Researcher: The target is a MoaD/ThiS family protein from Nitrososphaerota, and the binder is an antibody Fv.
Target sequence: MMAVHEDSMIKVSVDYVALIADLMSKHREIIELPRGSSVKDLINKLVARSNGLKDILQEIGVIVIVNGLSSKSNKVLNDGDKVVLLPPASGG
Starting VH and VL, each numbered sequentially from its first residue: VH: EVQLVESGGGLVQPGGSLRLSCAASGYDIDDNKMHWVRQAPGKGLEWVGMIFLFNGDIRFNPNFKDRFTISADTSKNTAYLQMNSLRAEDTAVYYCATPGYPPPGFHYWGQGTLVTVSS VL: DIQMTQSPSSLSASVGDRVTITCKSSQSLLFSYIGKDRLAWYQQKPGKAPKLLIYWATSLASGVPSRFSGSGSGTDFTLTISSLQPEDFATYYCQQLRNGVATFGQGTKVEIK

Modelled complex:
């Protein structure tokens, strides 16, 4: 917000919903990424830290919402973006 | 809606090569897995392999991994099955299929493309 | 490697019959994160692509008649057709979907008696 960032890095807030929050053992965190990073880059960083999230991504996928809008894996993230991760509906 | 269309099948001699295409519409192949399944005449379904473009994961039935490769072109929303060193027993209808939503079952299938390997 | 054993390989039945097909996996298909089994059932008619009937072992796919049901868990699974209709004469396959790979059962052909 009022913090000075290095030109090479951005910070995004990530909210974890439902099963994803259980897997990550938290509801929210701030993730630092290189400038120009995409949703794909963020998810790959997070799955490297959580086998549960890796398994969910592999088996059923993860829904990503950026600033209130559903997003594709190639969407470029900006400093201060608000990201929400949730599981897809599993049968209903 | 979601549609998958295979193409590239045909007659080929043993030892030959063929590339099959699976064009997707109504769905982005970068966001889900794409599977290849084959069925020899009068036989059951046999899984060939899959690609998950999101993380670059590619997996094969061990019987095929040395002769077949799977790739995709996101700009064309198309997956490919490259088949090399073809044998008579590779004669089959080849389907592409995707879990779509909700997983895990294959909710969408193409109509299949016939590959005939004979001398 | 997960082996899928489907039985019977074929059966003959009349319209109105209750039909039961079983599928057994060599390993548990339970996806512990959500408590559901990674098993699907398909119907296939000659010259056509397979059609998904059941996913997560018990969930009915969209547009599938309610006479179809799936049951079982872990390693033992059952597809039931409560009252067989003329359009149900087809071949049925179970499929495991554990760890990004798939294995089909060998199929059960349901024929008119």
């Amino acid at each position: 917000m009022m913090a000075v960032h290095e030109d090479s890095m951005i910070k995004v807030s990530v909210d974890y919903v439902a099963l994803i929050a259980d897997l990550m053992s938290k509801h929210r965190e701030i993730i630092e990424l290189p400038r120009g990073s995409s949703v794909k880059d963020l998810i790959n960083k997070l799955v490297a830290r959580s086998n549960g999230l890796k398994d969910i991504l592999q088996e059923i996928g993860v829904i990503v919402i950026v600033n209130g809008l559903s997003s594709k894996s190639n969407k470029v993230l900006n400093d201060g973006d608000k990201v929400v991760l949730l599981p897809p509906a599993s049968g209903g | 809606e979601v549609q998958l269309v295979e193409s590239g099948g045909g007659l080929v001699q043993p030892g030959g090569s063929l590339r099959l295409s699976c064009a997707a519409s109504g769905y982005d192949i970068d966001d889900n897995k794409m599977h290849w399944v084959r069925q020899a005449p009068g036989k059951g379904l046999e899984w060939v392999g899959m690609i998950f473009l999101f993380n670059g994961d590619i997996r094969f039935n061990p019987n095929f991994k040395d002769r077949f490769t799977i790739s995709a072109d996101t700009s064309k929303n198309t997956a490919y099955l490259q088949m090399n060193s073809l044998r008579a027993e590779d004669t089959a209808v080849y389907y592409c299929a995707t879990p779509g939503y909700p997983p895990p079952g294959f909710h969408y299938w193409g109509q299949g493309t016939l590959v005939t390997v004979s001398s | 490697d997960i082996q899928m054993t489907q039985s019977p390989s074929s059966l003959s039945a009349s319209v109105g019959d209750r039909v039961t097909i079983t599928c057994k996996s060599s390993q548990s298909l339970l996806f512990s994160y959500i408590g559901k089994d990674r098993l699907a059932w398909y119907q296939q008619k000659p010259g056509k692509a397979p059609k998904l009937l059941i996913y997560w072992a018990t969930s009915l796919a969209s547009g599938v008649p309610s006479r179809f049901s799936g049951s079982g868990s872990g390693t033992d699974f059952t597809l039931t057709i409560s009252s067989l209709q003329p359009e149900d004469f087809a071949t049925y396959y179970c499929q495991q979907l554990r760890n990004g790979v798939a294995t089909f059962g060998q199929g059960t052909k349901v024929e008119i008696k």
Every structure here is a computed model, and every statement about binding is scored from those models, not measured. Round one changes two neighbours in CDR-H3: VH Tyr101 to Pro and VH Pro102 to Gly. Does that pair leave the predicted affinity intact?

Modeller: Yes, predicted affinity is about the same, so the starting design remains the parent. VH Tyr101 packs against target Pro88 and its side chain hydrogen-bonds to the backbone of target Ala89. Pro101 makes no lasting contact, Gly102 only grazes target Ile60, and VH Pro103 loses its packing on Ile60. Elsewhere, VH Asp31 settles on target Ser73 and VH Asn55 hydrogen-bonds to target Gln58. Those gains possibly offset the losses.

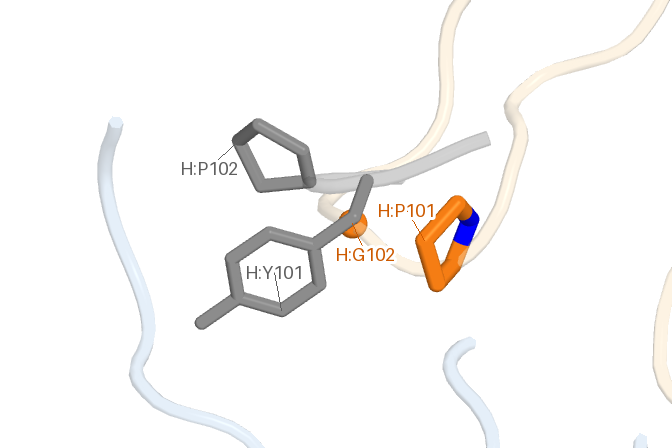
VH Tyr101 to Pro and Pro102 to Gly, with the old side chains in gray and the new ones in orange; no target residue, which would be blue, lies close enough to be drawn. Throughout, dashed lines are the polar contacts of just the one model drawn; the text counts only contacts that most of the models share.

Researcher: Suppose the parent acquires VH Phe54 to Leu, in CDR-H2, and VL Tyr55 to Asn, in the framework. Which way would binding move?

Modeller: Upward, according to the prediction, and both substitutions enter the parent. VH Phe54 lies on target Ile43, Leu57 and Ser73; Leu54 packs on Ile43 and Val64 instead. VL residue 55 has no steady target contact before or after. Nearby, VH Asp30 gains packing on target Lys72 and a hydrogen bond to the backbone of Ser73, and VH Asn32 bonds to the backbone of Ile60, while VH Leu53 loses a backbone hydrogen bond to Lys40. Leucine may suit this spot because it stays greasy with less bulk, but the round doesn't separate the two substitutions.

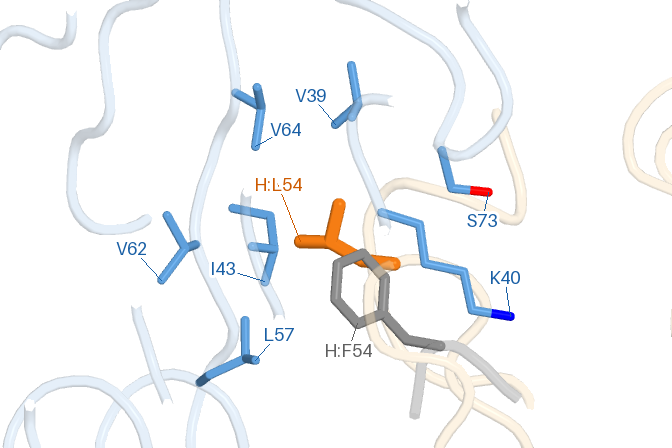
VH Phe54 to Leu, near target Ile43, Leu57, Val64 and Ser73.

Researcher: Next, two adjacent CDR-H2 substitutions, VH Leu54 to Thr and VH Asn55 to Met. Do they give the target a stronger partner than the parent?

Modeller: No, a weaker one is predicted, and the parent stands. Leu54 packs on target Ile43 and Val64, whereas Thr54 only skims Lys40, Asn44 and Ser73. Met55 still covers target Leu57, as Asn55 does, and adds Gln58. Further off, VH Asn32 loses its bond to the Ile60 backbone and VH Phe52 its packing on Gly61. A likely reason is that threonine offers less greasy surface than leucine, which Met55 doesn't make up for.

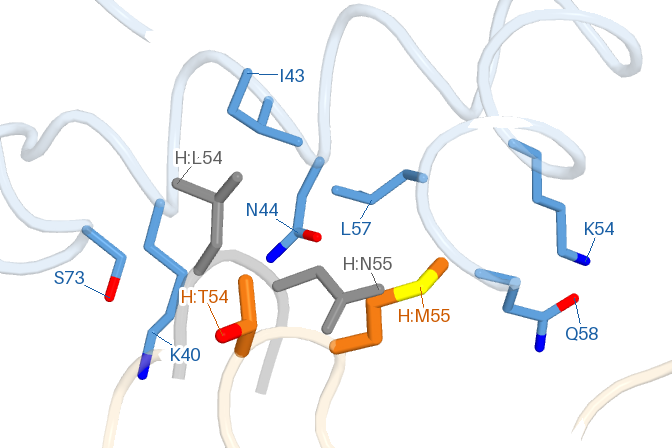
VH Leu54 to Thr and Asn55 to Met, near target Lys40, Ile43, Asn44, Leu57 and Gln58.

Researcher: Is binding preserved with VH Leu54 to Lys in CDR-H2 plus VL Leu97 to Asp in CDR-L3?

Modeller: No, it's greatly reduced in the prediction, so neither is kept. The parent's Leu54 sits on target Ile43 and Val64, and VL Leu97 just brushes target Glu59. Neither new side chain can be placed with confidence, so there are no new contacts to interpret. My inference is chemical: both substitutions put a charge where a greasy side chain was, and the aspartate would be near an acidic target residue.

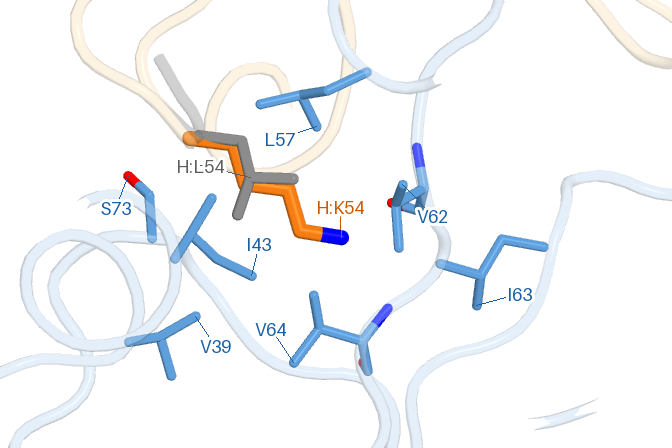
VH Leu54 to Lys, drawn in the earlier design's pose near target Ile43, Leu57, Ile63 and Val64.

Researcher: Still in CDR-H2, if VH Leu53 to Ile and VH Leu54 to Ser were made together, would you call the result stronger or weaker?

Modeller: Weaker, as modelled, and the parent is unchanged. Leu53 gives up a backbone hydrogen bond to target Ser73, and Ile53 merely touches Lys40. Ser54 gains a backbone hydrogen bond to Lys40 but abandons the packing on Ile43 and Val64. VH Asp31 takes over from Asp30 at target Lys72 and Ser73. Serine is small and polar, so it probably can't replace leucine's greasy contact, though the change at 53 may contribute.

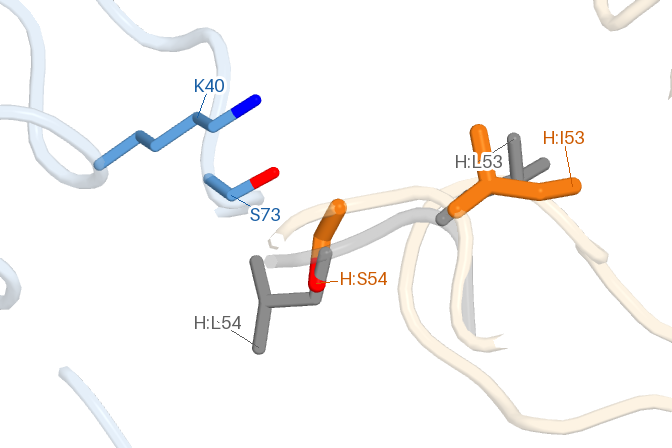
VH Leu53 to Ile and Leu54 to Ser, near target Lys40 and Ser73.

Researcher: Now one aromatic in each chain: VH Tyr101 to Ala in CDR-H3 and VL Phe31 to Gln in CDR-L1. Does affinity hold?

Modeller: No, predicted affinity drops a long way, and both aromatics stay in the parent. VH Tyr101 packs on target Ile63 and Pro88; Ala101 reaches nothing steadily. VL Phe31 lies across target Asp55, Ile56 and Glu59, while Gln31 has only light contact with the last two. VH Pro103 also comes away from Ile60. Losing two aromatic surfaces at once is a plausible cause, but their shares can't be told apart.

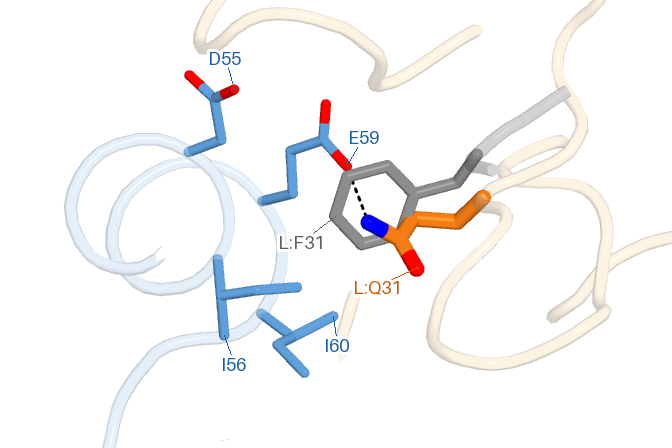
VL Phe31 to Gln, near target Asp55, Ile56, Glu59 and Ile60.

Researcher: Say the parent takes VH Tyr101 to Phe in CDR-H3 and VL Asn99 to Gly in CDR-L3. Which direction does binding go?

Modeller: Upward, the models suggest, and both join the parent. Phe101 packs on target Ile63 and Pro88 just as Tyr101 does. VL Gly99 keeps the hydrogen bond to target Glu59, which comes from the binder's backbone and so doesn't need the asparagine side chain. With contacts this similar, the gain isn't really explained. Perhaps a fully greasy ring suits Ile63 and Pro88 better.

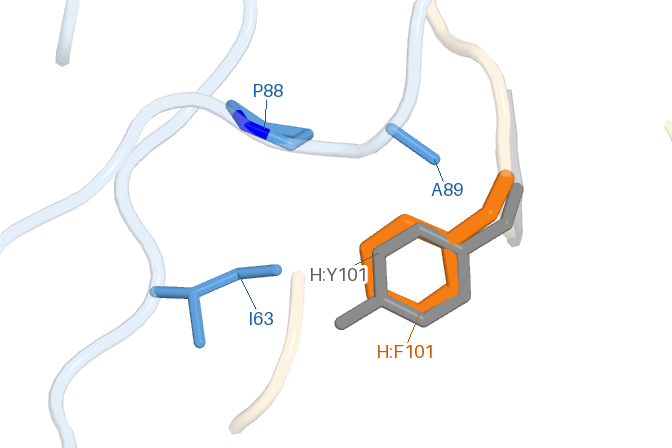
VH Tyr101 to Phe, near target Ile63, Pro88 and Ala89.

Researcher: Would VH Asp57 to Glu in CDR-H2, with VL Gly100 to Asn in CDR-L3, make a stronger partner than this new parent?

Modeller: No, a weaker one by prediction, and the parent holds. Asp57 has no steady contact, and Glu57 touches target Gln58 only lightly. VL Gly100 grazes Gln58 and Glu59, while Asn100 packs on Gln58 and hydrogen-bonds to its backbone. Meanwhile VH Asp30 loses its salt bridge with target Lys72 and VH Asn32 its bond to Ile60. The local contacts improve while the prediction worsens, so they don't account for the result.

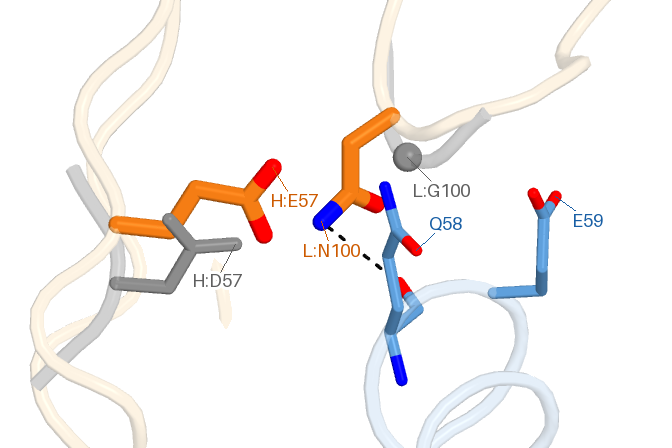
VL Gly100 to Asn and VH Asp57 to Glu, near target Gln58 and Glu59.

Researcher: Is binding preserved with VH Lys33 to Gln, in CDR-H1, and VH Phe101 to Tyr, which restores the starting residue in CDR-H3?

Modeller: No, the prediction falls sharply, and both are dropped. Gln33 still hydrogen-bonds to the backbone of target Gln58, as Lys33 does. Tyr101 recovers its bond to the Ala89 backbone but leaves Ile63, keeping only Pro88. The visible contacts seem too mild for so large a fall. Losing the lysine's positive charge may matter, though no salt bridge is seen there.

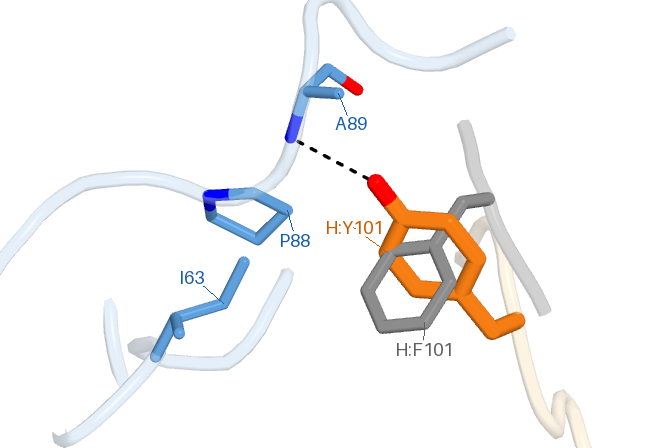
VH Phe101 to Tyr, near target Ile63, Pro88 and Ala89.

Researcher: If VH Arg59 to Tyr, in CDR-H2, came with VL Gly99 back to Asn, in CDR-L3, would the binder be stronger or weaker?

Modeller: Much weaker, on the computed ranking, so the parent keeps Arg59 and Gly99. Arg59 hydrogen-bonds to target Gln58, and Tyr59 hardly reaches it. VL Asn99 retains the backbone hydrogen bond to target Glu59. VH Asp30 also gives up its salt bridge with Lys72 as Asp31 moves in on Lys72 and Ser73. One lost hydrogen bond looks too small to explain this.

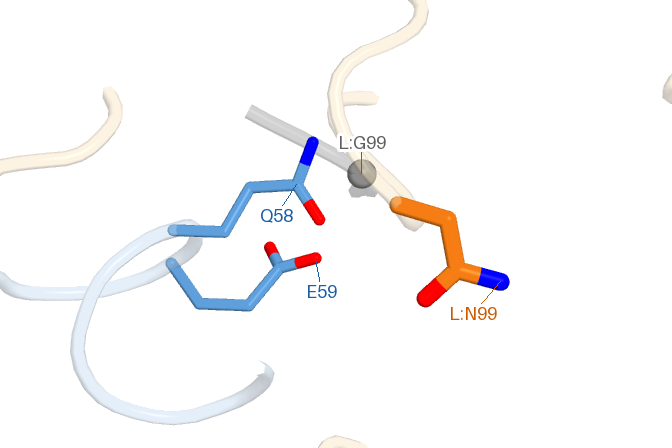
VL Gly99 to Asn, near target Gln58 and Glu59.

Researcher: VL Gly100 to Asn again, now with VH Asn55 to Leu in CDR-H2. Does affinity stay intact?

Modeller: Yes, it's predicted to be about level, and the parent isn't replaced. Asn55 packs on target Leu57; Leu55 packs on Gln58, where VL Asn100 also lands. VH Asp31 gains hydrogen bonds to target Ser73, while Asp30 loses its bond there and its salt bridge with Lys72. Gains and losses may simply cancel.

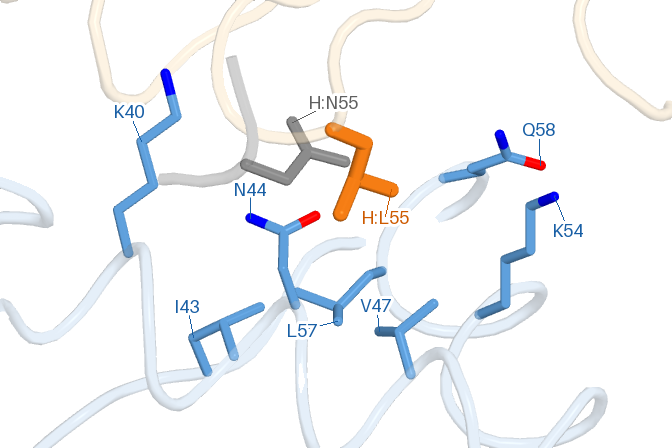
VH Asn55 to Leu, near target Lys40, Ile43, Val47, Leu57 and Gln58.

Researcher: In a hypothetical where the parent gets VH Arg59 to Tyr once more, this time with VL Gly99 to Leu, which way does binding move?

Modeller: Steeply downward, most likely, and the parent remains. Here Tyr59 does keep a hydrogen bond to target Gln58, and VL Leu99 keeps the backbone bond to Glu59. The direct contacts therefore don't explain the loss. Tyr59 has now appeared in two large drops with different partners, which casts suspicion on it without isolating it.

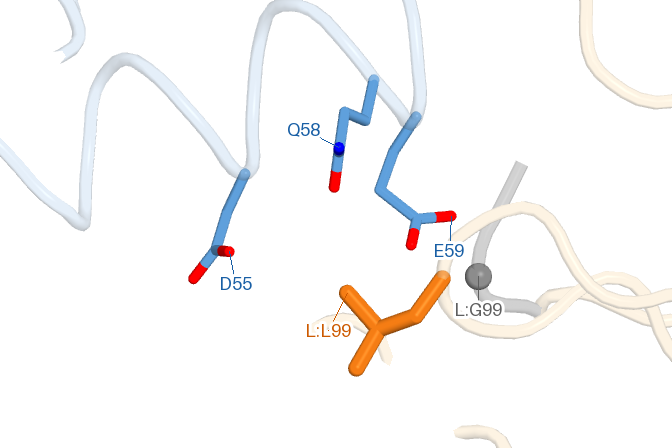
VL Gly99 to Leu, near target Asp55, Gln58 and Glu59.

Researcher: Could VH Lys33 to Gln in CDR-H1, plus VL Tyr33 to Lys in CDR-L1, yield a stronger partner?

Modeller: No, a far weaker one is expected, and neither is adopted. VL Tyr33 packs on target Leu23, Gly52, Asp55 and Ile56 and hydrogen-bonds to Asp55; VL Lys33 holds only Leu23. VH Gln33 keeps the bond to the Gln58 backbone, yet the whole pose shifts. The missing aromatic ring is a reasonable suspect, though VH Lys33 changed too.

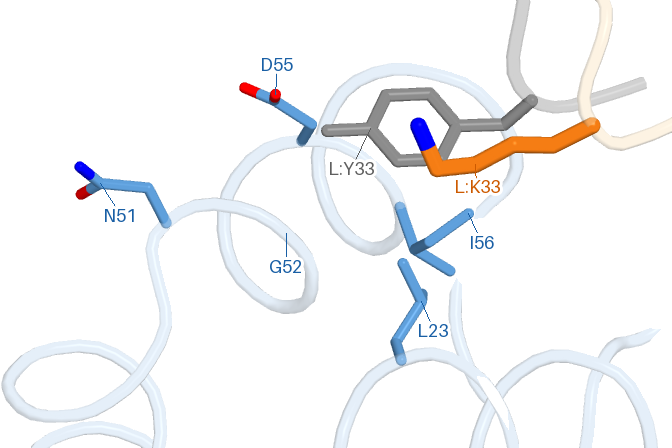
VL Tyr33 to Lys, near target Leu23, Gly52, Asp55 and Ile56.

Researcher: Three together: VH Asp30 to Asn in CDR-H1, with VH Asn55 to Leu and VH Gly56 to Asn in CDR-H2. Is binding preserved?

Modeller: Preserved and improved, by prediction, and all three enter the parent. Asp30 gives up its salt bridge with target Lys72 and its bond to Ser73, and Asn30 only brushes Ser73. Asp31 now hydrogen-bonds to Ser73, both side chain and backbone. Leu55 packs on target Leu57 and Gln58, and Asn56 gains a hydrogen bond to Lys40, which Gly56 merely touched. Added greasy and polar contact in CDR-H2 may outweigh the lost charge pair, but credit belongs to the group.

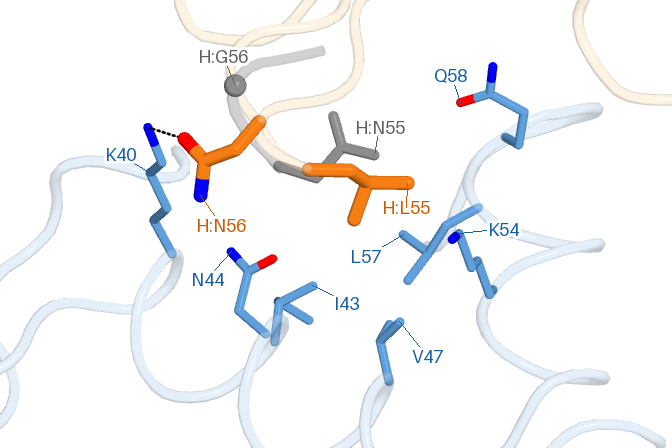
VH Asn55 to Leu and Gly56 to Asn, near target Lys40, Ile43, Leu57 and Gln58.

Researcher: What if VH Leu54 to Phe and VH Asn56 to Gly restore two starting residues in CDR-H2, alongside VL Gly100 to Ser in CDR-L3? Stronger or weaker?

Modeller: Weaker, the prediction says, so the parent stays put. Leu54 now packs on target Lys40 and makes a backbone hydrogen bond to Asn44. Phe54 spreads over Lys40, Ile43, Leu57 and Ser73, but Gly56 loses the bond to Lys40 and VH Phe52 leaves Gln58. VL Ser100 still just touches Gln58. Phenylalanine's wider contact doesn't pay off here, perhaps because a polar contact is lost beside it.

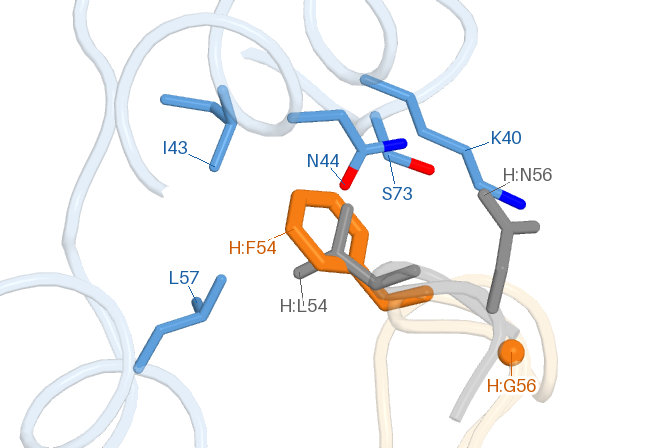
VH Leu54 to Phe and Asn56 to Gly, near target Lys40, Ile43, Asn44, Leu57 and Ser73.

Researcher: Back in CDR-H3, do VH Pro103 to Ile and VH Pro104 to Asn leave affinity where it was?

Modeller: No, affinity is predicted to increase, and both become part of the parent. Pro103 packs on target Ile60; Ile103 packs on Ile60 and Glu59 and adds a backbone-to-backbone hydrogen bond with Ile60. Pro104 only skims Glu59, and Asn104 has no steady contact. VH Phe101 now also packs on Ile63, VH Pro102 on Pro88 and VL Ile34 on Ile60. A greasy isoleucine facing Ile60 is a sensible match, though Asn104 arrived with it.

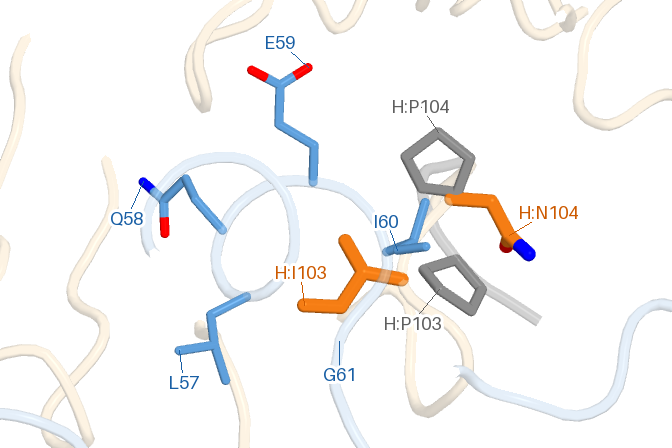
VH Pro103 to Ile and Pro104 to Asn, near target Gln58, Glu59, Ile60 and Gly61.

Researcher: If the parent acquires VH Asp31 to Pro in CDR-H1 and VL Trp56 to Leu in CDR-L2, where does binding head?

Modeller: Far downward, most likely, and both are rejected. Asp31 packs on target Lys72 and hydrogen-bonds to the side chain and backbone of Ser73; Pro31 only packs on Ser73. VL Trp56 covers target Ile60, which Leu56 doesn't reach steadily. VH Phe101 also loses Ile63 and Pro88. Proline can't offer Lys72 a negative charge, and leucine is smaller than tryptophan, so either could be at fault.

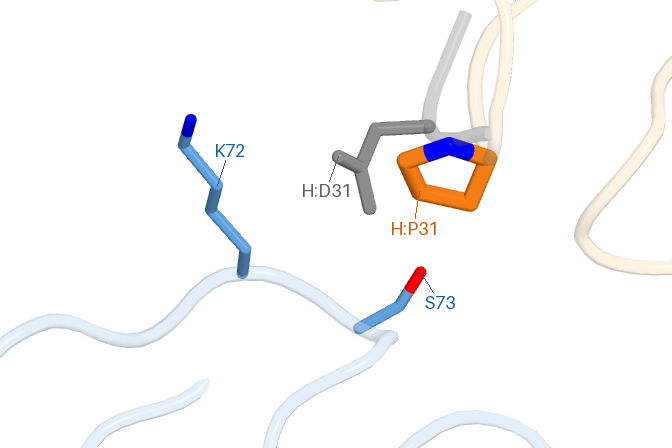
VH Asp31 to Pro, near target Lys72 and Ser73.

Researcher: And VH Asp31 to Glu in CDR-H1, VH Arg59 to Asn in CDR-H2 and VL Arg38 to Tyr in CDR-L1: a stronger partner than the parent?

Modeller: No, a weaker one in the models, and the parent is retained. Glu31 keeps Asp31's contacts with Lys72 and Ser73 and adds packing on Ser73. Arg59 sits near the like-charged target Lys54; Asn59 removes that clash but makes no steady contact. VL Arg38 has a salt bridge with target Glu59, which Tyr38 replaces with packing. Losing that charge pair is the likeliest cause, though not an isolated one.

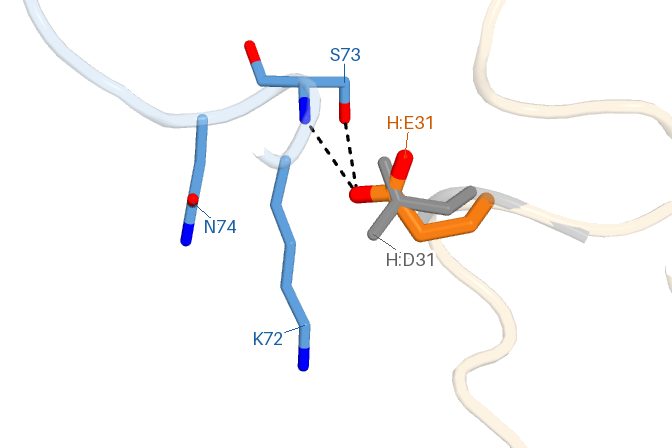
VH Asp31 to Glu, near target Lys72, Ser73 and Asn74.

Researcher: Which design stands at the end?

Modeller: The parent from the CDR-H3 isoleucine round, predicted to bind far better than the start.
Final VH and VL: VH: EVQLVESGGGLVQPGGSLRLSCAASGYDINDNKMHWVRQAPGKGLEWVGMIFLLLNDIRFNPNFKDRFTISADTSKNTAYLQMNSLRAEDTAVYYCATPGFPINGFHYWGQGTLVTVSS VL: DIQMTQSPSSLSASVGDRVTITCKSSQSLLFSYIGKDRLAWYQQKPGKAPKLLINWATSLASGVPSRFSGSGSGTDFTLTISSLQPEDFATYYCQQLRGGVATFGQGTKVEIK

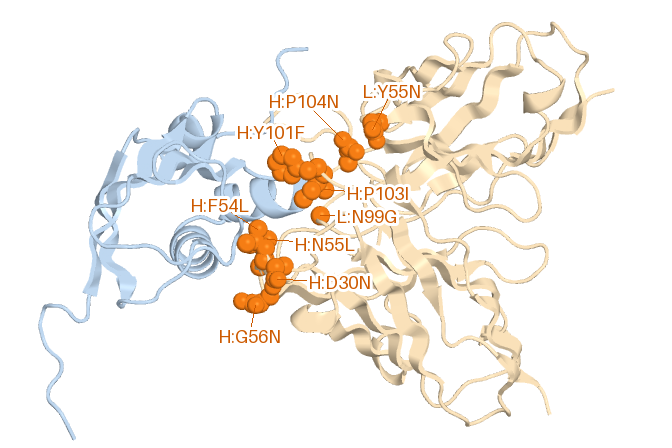
The whole final complex, with the target in pale blue, the binder in pale orange, and side chains that differ from the start as orange spheres.

Researcher: So what does this target want from a binder?

Modeller: The predictions favor a greasy centre with charged and polar contacts around it.

In CDR-H3, they favor Phe at VH 101 against target Ile63 and Pro88, and Ile at 103 against Ile60. The case for an aromatic at 101 isn't airtight, since Pro101 with Gly102 came out level in the starting design.

In CDR-H2, Leu54 is the best choice seen: Phe, Thr, Ser and Lys all appear in weaker variants, each with other changes. Leu55 and Asn56 belong to a winning group, facing Leu57 and Gln58, and Lys40, respectively.

In CDR-H1, an acidic residue at 31 suits Lys72 and Ser73. Keep VH Lys33 and Arg59 as well: every variant replacing either is weaker, though the contacts don't say why.

From VL, keep the aromatics Phe31, Tyr33 and Trp56, and keep Arg38 for Glu59. At VL 99 the useful contact comes from the backbone, so glycine suffices.

Avoid putting a charge at VH 54 or trimming the VL aromatics. And don't just count contacts: several variants gain some and are still predicted to bind less well.